Biochemist: The target is bacterial 4-oxalocrotonate tautomerase: MPLARIDLIEGKSAEYRRTIADVVYDKMIECLGVPEDRFQTISEHKAENFLFDADYLGIHRSENCIFIQLIFLDVATPEQKGAFYEAAVAELEERLQVRPEDVFFNLMTVQPADWSMGLGVATYVRGVPTDRLDPNSIPH

The starting design is a 93-residue minibinder: MKEEIIKEIKYLLRVIAEKFGLSETIAYIMFRYLKNGVKRGRADNATSFIYQMLPYNHPELAADFAQELEENGGKSDIDAILKFLRRAARKAQ

Predicted starting complex, target first:
Amino acid sequence: MPLARIDLIEGKSAEYRRTIADVVYDKMIECLGVPEDRFQTISEHKAENFLFDADYLGIHRSENCIFIQLIFLDVATPEQKGAFYEAAVAELEERLQVRPEDVFFNLMTVQPADWSMGLGVATYVRGVPTDRLDPNSIPH
Amino acid sequence: MKEEIIKEIKYLLRVIAEKFGLSETIAYIMFRYLKNGVKRGRADNATSFIYQMLPYNHPELAADFAQELEENGGKSDIDAILKFLRRAARKAQ
């Protein structure tokens, strides 16, 4: 189950922001092989609070720069992560005219014990009460 | 055919969870990874999830899973995972 954090400078429409989130969601399922669970935040910042190096590594970023972080278990290969970057950027460029130079990714992998999905429990370690699970997914 | 495989995986995980005391939460999430793997023809992500989760409480099943992949030439594919699940379910009988 990934958590996605999306950060950009304020001023884009709700549809623009939602499209970024939808692309990230669709491509992480397609490329990283994670289930269709969805946990995302979109944070807008005043320009004075969104700091980026406009030219680091000769990549020329604009004020349309978007930070995208995924936090998930270490379930994807380096090749799958590369495919995710390429596919997400291509879709963002096609749908929103976002330049590839303006998309900044970090994929952070964590251990199973680092997740509490609710109820104050380490979900992967302890589980949740059986009566909360979807009976159509697992028998009982 | 994909739907038949997904149905079998669901059944096998039910049997394994009941008999080995595999956490129903883990079995539920394993099923979701495997279903996506079947639909996309890719087992790597489900394999990695299984490797991370089984040793916590089920080291014997983790060893059986590792052995199945070794017998499959070190390759993770849906057929190897199915073979593991079928064997684990039979042990539960």

What does the site look like?

Structural biologist: Everything here, structures and outcomes alike, is predicted, with no binding measurements behind it. The site combines helices and loops, mainly the target's Ile29 to Asp37, Leu73 to Gln80, Pro112, Thr123 to Val128, and its tail around Pro139. The binder lays helices 2 and 3 across this surface, while helix 1 reaches the tail.

Biochemist: The first trial is E18N, in helix 1. What happens?

Structural biologist: The calculation is indifferent, so the starting design remains the current lead. Neither glutamate nor asparagine at binder position 18 has a steady contact with the target, which probably explains why removing the charge matters so little.

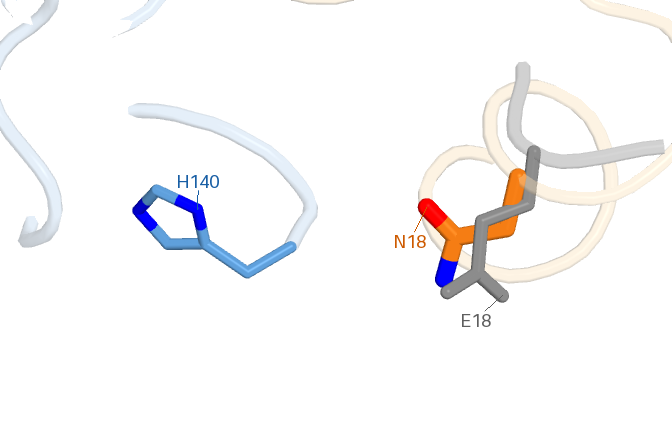
E18N near target His140, with the old side chain in gray, the new one in orange and the target in blue. Only one of the repeated predictions is pictured each time, with dashes for its possible hydrogen bonds; the text follows the consensus of the predictions, so the two can differ.

Biochemist: What about I26A, in helix 2?

Structural biologist: It comes out about even and is not kept. The binder's Ile26 rests against target Tyr124, and alanine is too short to keep that contact. Binder Met53 also loses touch with target Pro112. Apparently this design can spare both interactions.

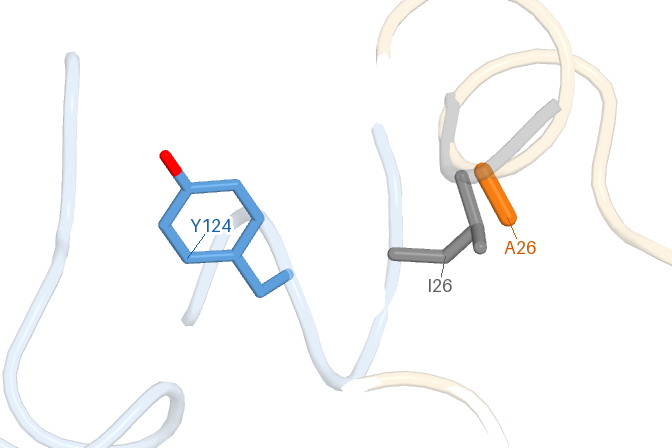
The I26A swap beside target Tyr124.

Biochemist: And R40Y, further along helix 2?

Structural biologist: That swap is strongly favored by the calculation and gives us a new current lead. Binder Arg40 only grazes the target's Ile29 and Glu30, whereas tyrosine lies against Glu30. Nearby, the binder's Asn36 and Arg42 gain hydrogen bonds to the backbone of target Ile29, and Asn36 settles against target Gly33. I infer that a broad, rigid ring seats this end of the helix better than a flexible arginine.

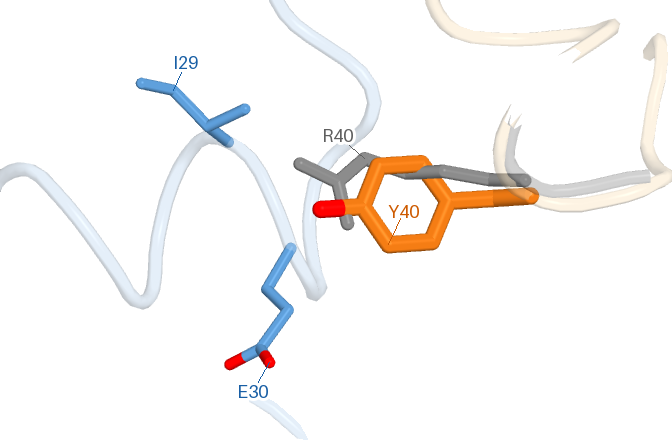
R40Y with target Ile29 and Glu30.

Biochemist: How do I29M and R32K fare together, in the middle of that helix?

Structural biologist: The pair is favored, and both are carried forward. The binder's Met29 meets target Tyr124 as isoleucine does, and its Lys32 keeps arginine's packing against target Pro35 and salt bridge to target Asp37. At the target's tail, binder Lys10 gains a hydrogen bond to the His140 backbone and binder Tyr28 reaches Pro139. The swapped residues keep their partners, so the contacts don't reveal which one helps.

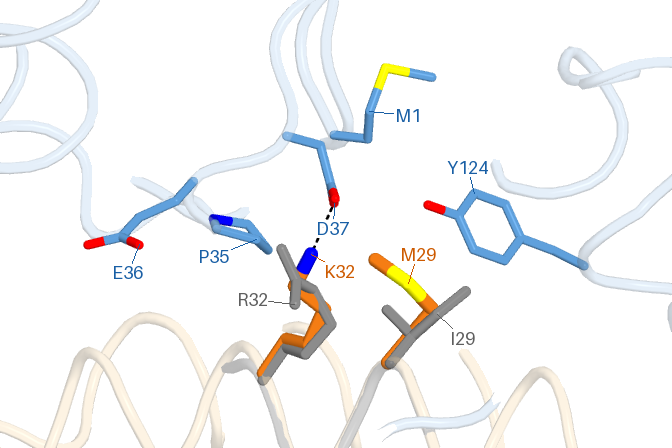
I29M and R32K with target residues including Pro35, Asp37 and Tyr124.

Biochemist: What comes of N36T in helix 2 with S48K in helix 3?

Structural biologist: There is no real change, and the current lead stands. Binder Thr36 still touches target Gly33 and bonds to the backbone of target Val34, though no longer to target Ile29. Binder Lys48 stays against target Val75 but lacks serine's bond to the target's Asp74 backbone. A salt bridge appears between binder Lys39 and target Glu36, and contacts with the tail shift. Gains and losses may cancel.

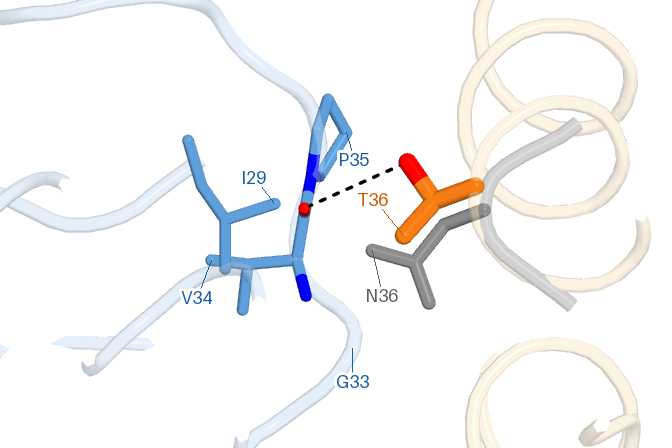
N36T among target Ile29, Gly33, Val34 and Pro35.

Biochemist: What does K32Y do?

Structural biologist: The calculation strongly disfavors it, so the binder keeps Lys32. Tyrosine still covers target Pro35, but a neutral ring cannot form the salt bridge to target Asp37. Since arginine and lysine both make that bridge, positive charge seems to be what this position needs.

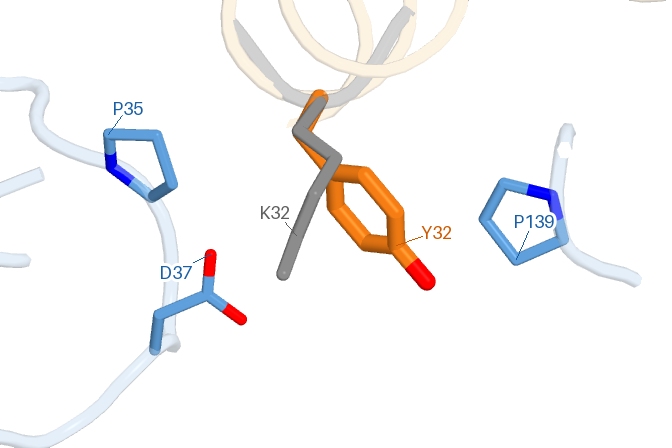
K32Y with target Pro35, Asp37 and Pro139.

Biochemist: And D44G with F49H, both in helix 3?

Structural biologist: They are strongly disfavored, and neither is kept. Glycine removes the hydrogen bond from binder Asp44 to target Gln80. Binder Phe49 nestles against the target's Leu73 and Tyr124, which the smaller, more polar histidine only brushes. Poorer hydrophobic packing is a plausible cause, but glycine can also loosen a helix, and this trial cannot separate the effects.

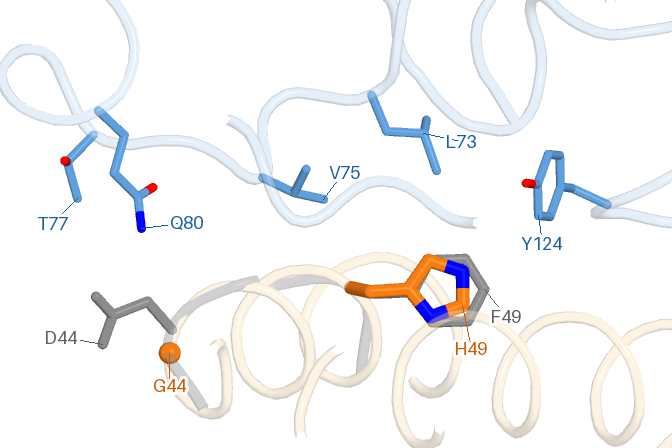
D44G and F49H with target Leu73, Val75, Thr77, Gln80 and Tyr124.

Biochemist: How about R42K, in the loop between helices 2 and 3?

Structural biologist: It is heavily disfavored, and the binder retains Arg42. Arginine donates hydrogen bonds to the backbone of target Ile29 and Glu30, while lysine merely lies against target Cys31 and Gly33. Binder Asn36 loses its bond to target Ile29 too. The charge is unchanged, so arginine's branched tip, able to reach neighboring carbonyls together, is probably what counts.

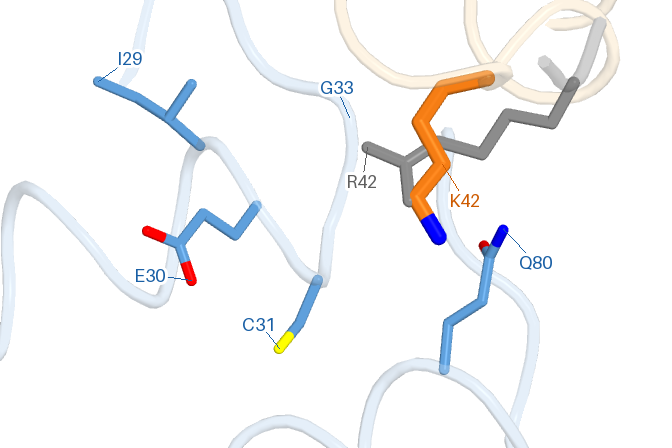
R42K with target Ile29, Glu30, Cys31 and Gly33.

Biochemist: What about L34V in helix 2 with M53I in helix 3?

Structural biologist: The calculation favors this pair, and it becomes the current lead. Binder position 34 has no lasting target contact with either residue, and binder Ile53 meets the target's Pro112 and Tyr124 just as methionine does. Binder Lys39 gains a salt bridge to target Glu36, but that also appears in disfavored variants. The contacts leave this gain unexplained.

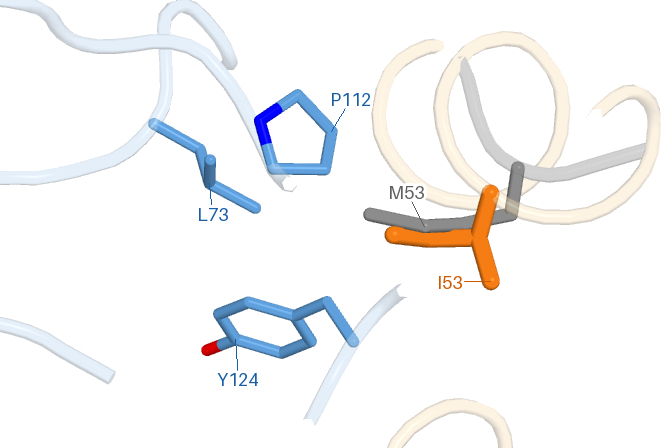
M53I beside target Leu73, Pro112 and Tyr124.

Biochemist: What happens with N36D together with N45G, in helix 3?

Structural biologist: The combination is strongly disfavored and is dropped. In the current lead, binder Asn36 bonds to the backbone of target Ile29 and Val34, while binder Asn45 bonds to target Gln80 and the backbone of target Leu32 and Val75. The variant cannot be placed reliably, so its contacts are unknown. Neither aspartate nor glycine has asparagine's side-chain hydrogen bond donor, and either loss could contribute.

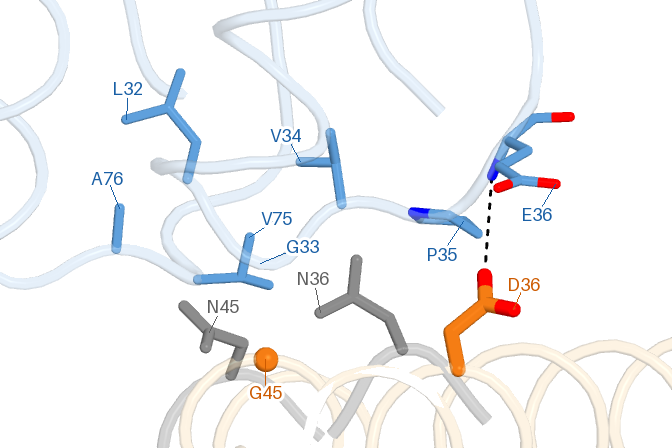
N36D and N45G with target residues including Leu32, Gly33, Val34 and Val75.

Biochemist: And S23N, in the loop before helix 2?

Structural biologist: This swap is favored and joins the current lead. Binder Ser23 only skims the target from Arg126 to Val128. Asparagine fits against target Gly127 and hydrogen bonds to the backbone of target Val128, so its extra reach likely helps. Among other shifts, binder Glu24 gains contact with target Leu133, and binder Asn57 moves its backbone bond from target Val125 to Tyr124.

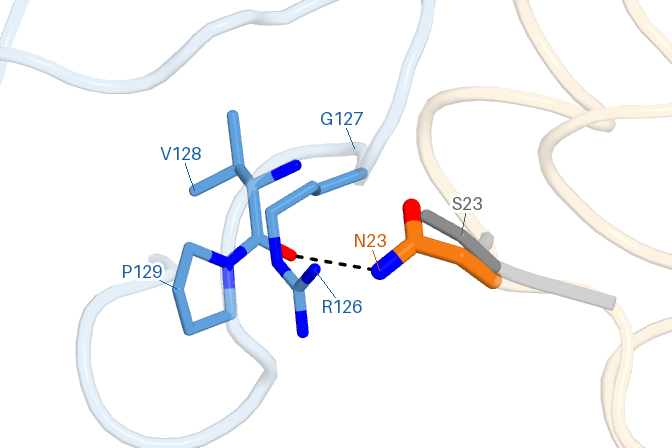
S23N alongside target Arg126, Gly127, Val128 and Pro129.

Biochemist: How does R42K fare in this updated design?

Structural biologist: It is disfavored again, though less severely, and arginine stays. As before, binder Lys42 trades the backbone bonds to target Ile29 and Glu30 for contact with target Cys31 and Gly33. Seeing this in both backgrounds strengthens the inference that those bonds matter.

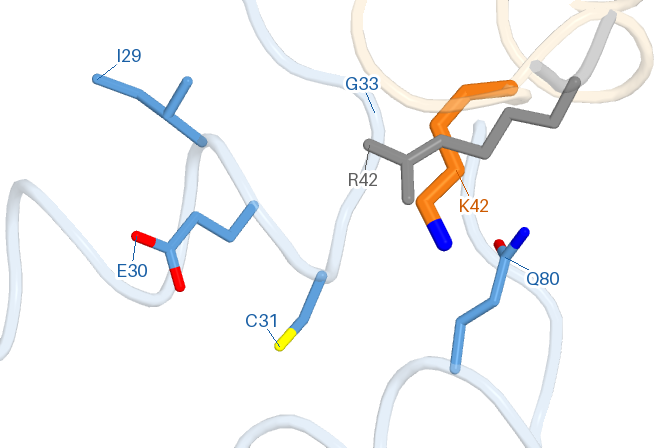
R42K shown with target Ile29, Glu30, Cys31, Gly33 and Gln80.

Biochemist: What of N36Y with D44Q?

Structural biologist: The calculation strongly disfavors them, leaving the current lead in place. Binder Tyr36 touches the target's Ile29, Pro35 and Glu36 and hydrogen bonds to that glutamate, but gives up asparagine's backbone bonds. Binder Asp44 has only glancing contacts in this design, and glutamine reaches target Thr77. I suspect the bulky ring suits the target's loop poorly, although neither swap is isolated.

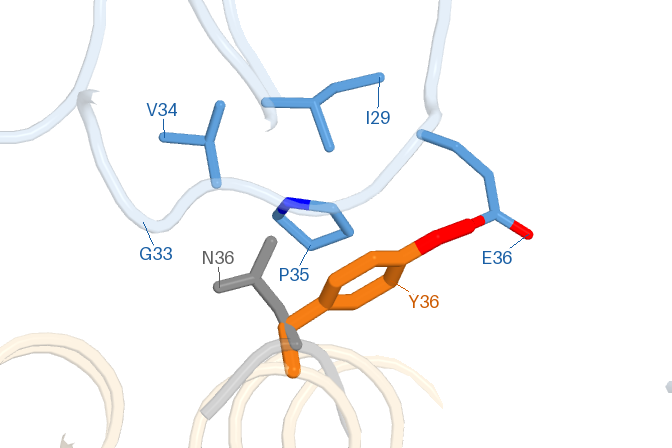
N36Y with target Ile29, Gly33, Val34, Pro35 and Glu36.

Biochemist: And Y40H in helix 2 with Y56I in helix 3?

Structural biologist: That pair is disfavored, so both tyrosines stay. Binder His40 hardly reaches target Glu30, while binder Ile56 keeps tyrosine's contacts with target Pro112 and Val125. Binder Asn23 also loses its hold on target Gly127 and Val128. Weaker packing at position 40 would agree with the R40Y trial, but Y56I may share the responsibility.

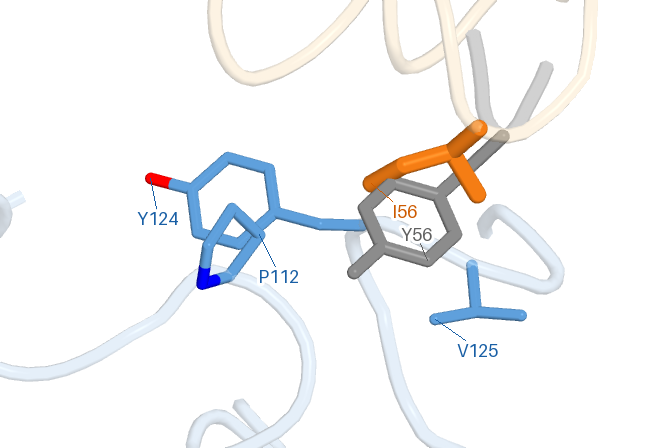
Y56I beside target Pro112, Tyr124 and Val125.

Biochemist: What does T25I do, near the start of helix 2?

Structural biologist: It is disfavored by the calculation and set aside. Binder Thr25 sits against target Val128 and Leu133 and hydrogen bonds to the Val128 backbone. Isoleucine preserves the packing but loses the bond, suggesting that threonine's hydroxyl is the useful feature. Binder Tyr28 also slips off target Ile138.

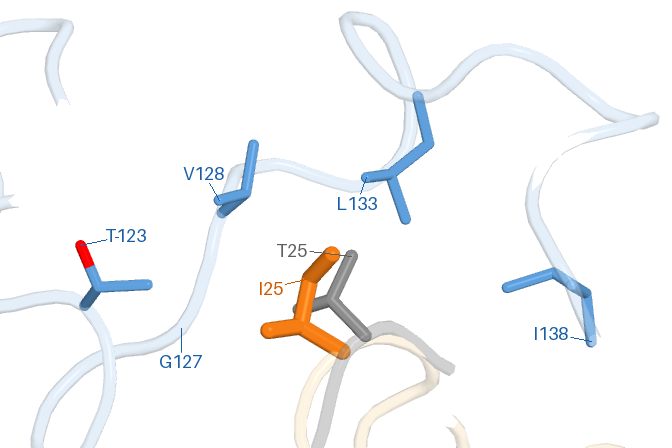
T25I with target residues including Val128, Leu133 and Ile138.

Biochemist: How about N45A on its own?

Structural biologist: The calculation disfavors it, and the binder keeps Asn45. Alanine touches target Gly33 and Val75, but its methyl group cannot replace the hydrogen bonds to the target's Leu32, Val75 and Gln80. Asparagine appears valuable because it ties two target loops together.

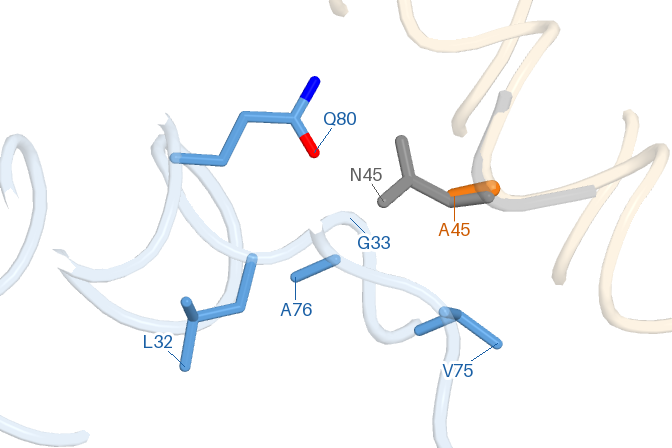
N45A among target Leu32, Gly33, Val75 and Gln80.

Biochemist: And I26K combined with N36A?

Structural biologist: Together they are strongly disfavored, and neither is adopted. Binder Lys26 lacks isoleucine's close fit against target Tyr124 and Gly127, and binder Ala36 loses the backbone bonds to target Ile29 and Val34. Binder Asn23 loses its bond to target Val128 as well. The neutral I26A trial hints that position 36 matters more, but adding a charge differs from trimming a side chain, so both may contribute.

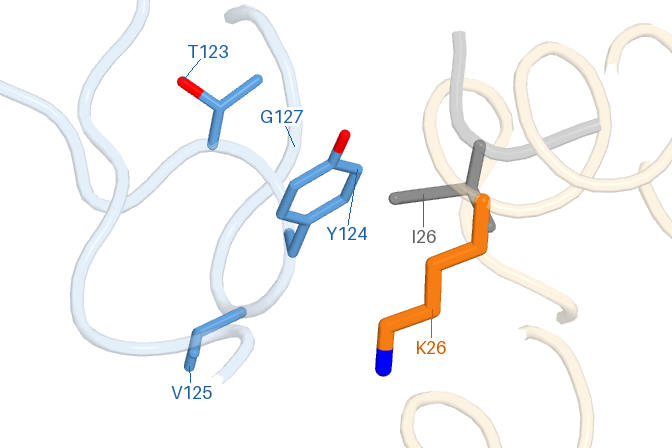
I26K near target Thr123, Tyr124, Val125 and Gly127.

Biochemist: What happens with N45L?

Structural biologist: Leucine is strongly disfavored, so the current lead holds. Like alanine, it touches target Gly33 and Val75 without making asparagine's hydrogen bonds. Binder Arg42 loses its bond to target Ile29 with either swap, but here binder Asn36 also loses contact with target Ile29 and Gly33. The extra nonpolar bulk may unsettle its neighbors, which would explain the larger penalty.

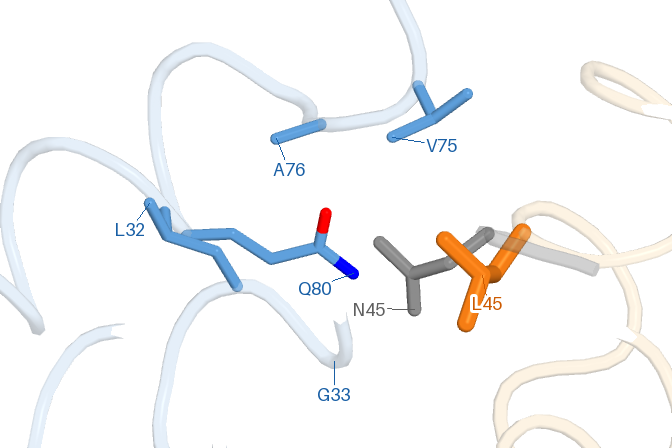
N45L among target Leu32, Gly33, Val75 and Gln80.

Biochemist: Which design comes out best overall?

Structural biologist: The one carrying S23N, I29M, R32K, L34V, R40Y and M53I. The calculation strongly favors it over the start, and its interface is predicted with confidence. Its sequence is: MKEEIIKEIKYLLRVIAEKFGLNETIAYMMFKYVKNGVKYGRADNATSFIYQILPYNHPELAADFAQELEENGGKSDIDAILKFLRRAARKAQ

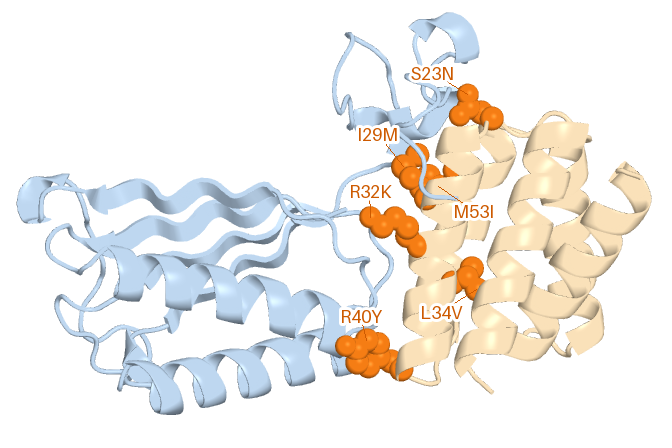
The whole final complex, with the target in pale blue, the binder in pale orange and side chains that differ from the start as orange spheres.

Biochemist: So what does this target want from a binder?

Structural biologist: The predictions favor polar side chains that hydrogen bond to its exposed backbone. The clearest cases are binder Arg42 at target Ile29 and Glu30, binder Asn45 between target Leu32 and Val75, and binder Asn23 and Thr25 at target Val128. Binder position 36 seems to want a small donor, asparagine or threonine, facing target Val34, though that evidence comes from paired swaps.

They also favor a positive charge at binder position 32, opposite target Asp37, and tyrosine at binder position 40, against target Glu30. The binder's Met29, Phe49, Ile53 and Tyr56 cover the target's hydrophobic patch of Leu73, Pro112, Tyr124 and Val125, although no trial isolates their contributions.

What the predictions disfavor most consistently is giving up a well-placed polar interaction for packing alone. On the binder, that means avoiding isoleucine at 25, tyrosine at 32, lysine at 42 and nonpolar side chains at 45, especially bulky ones.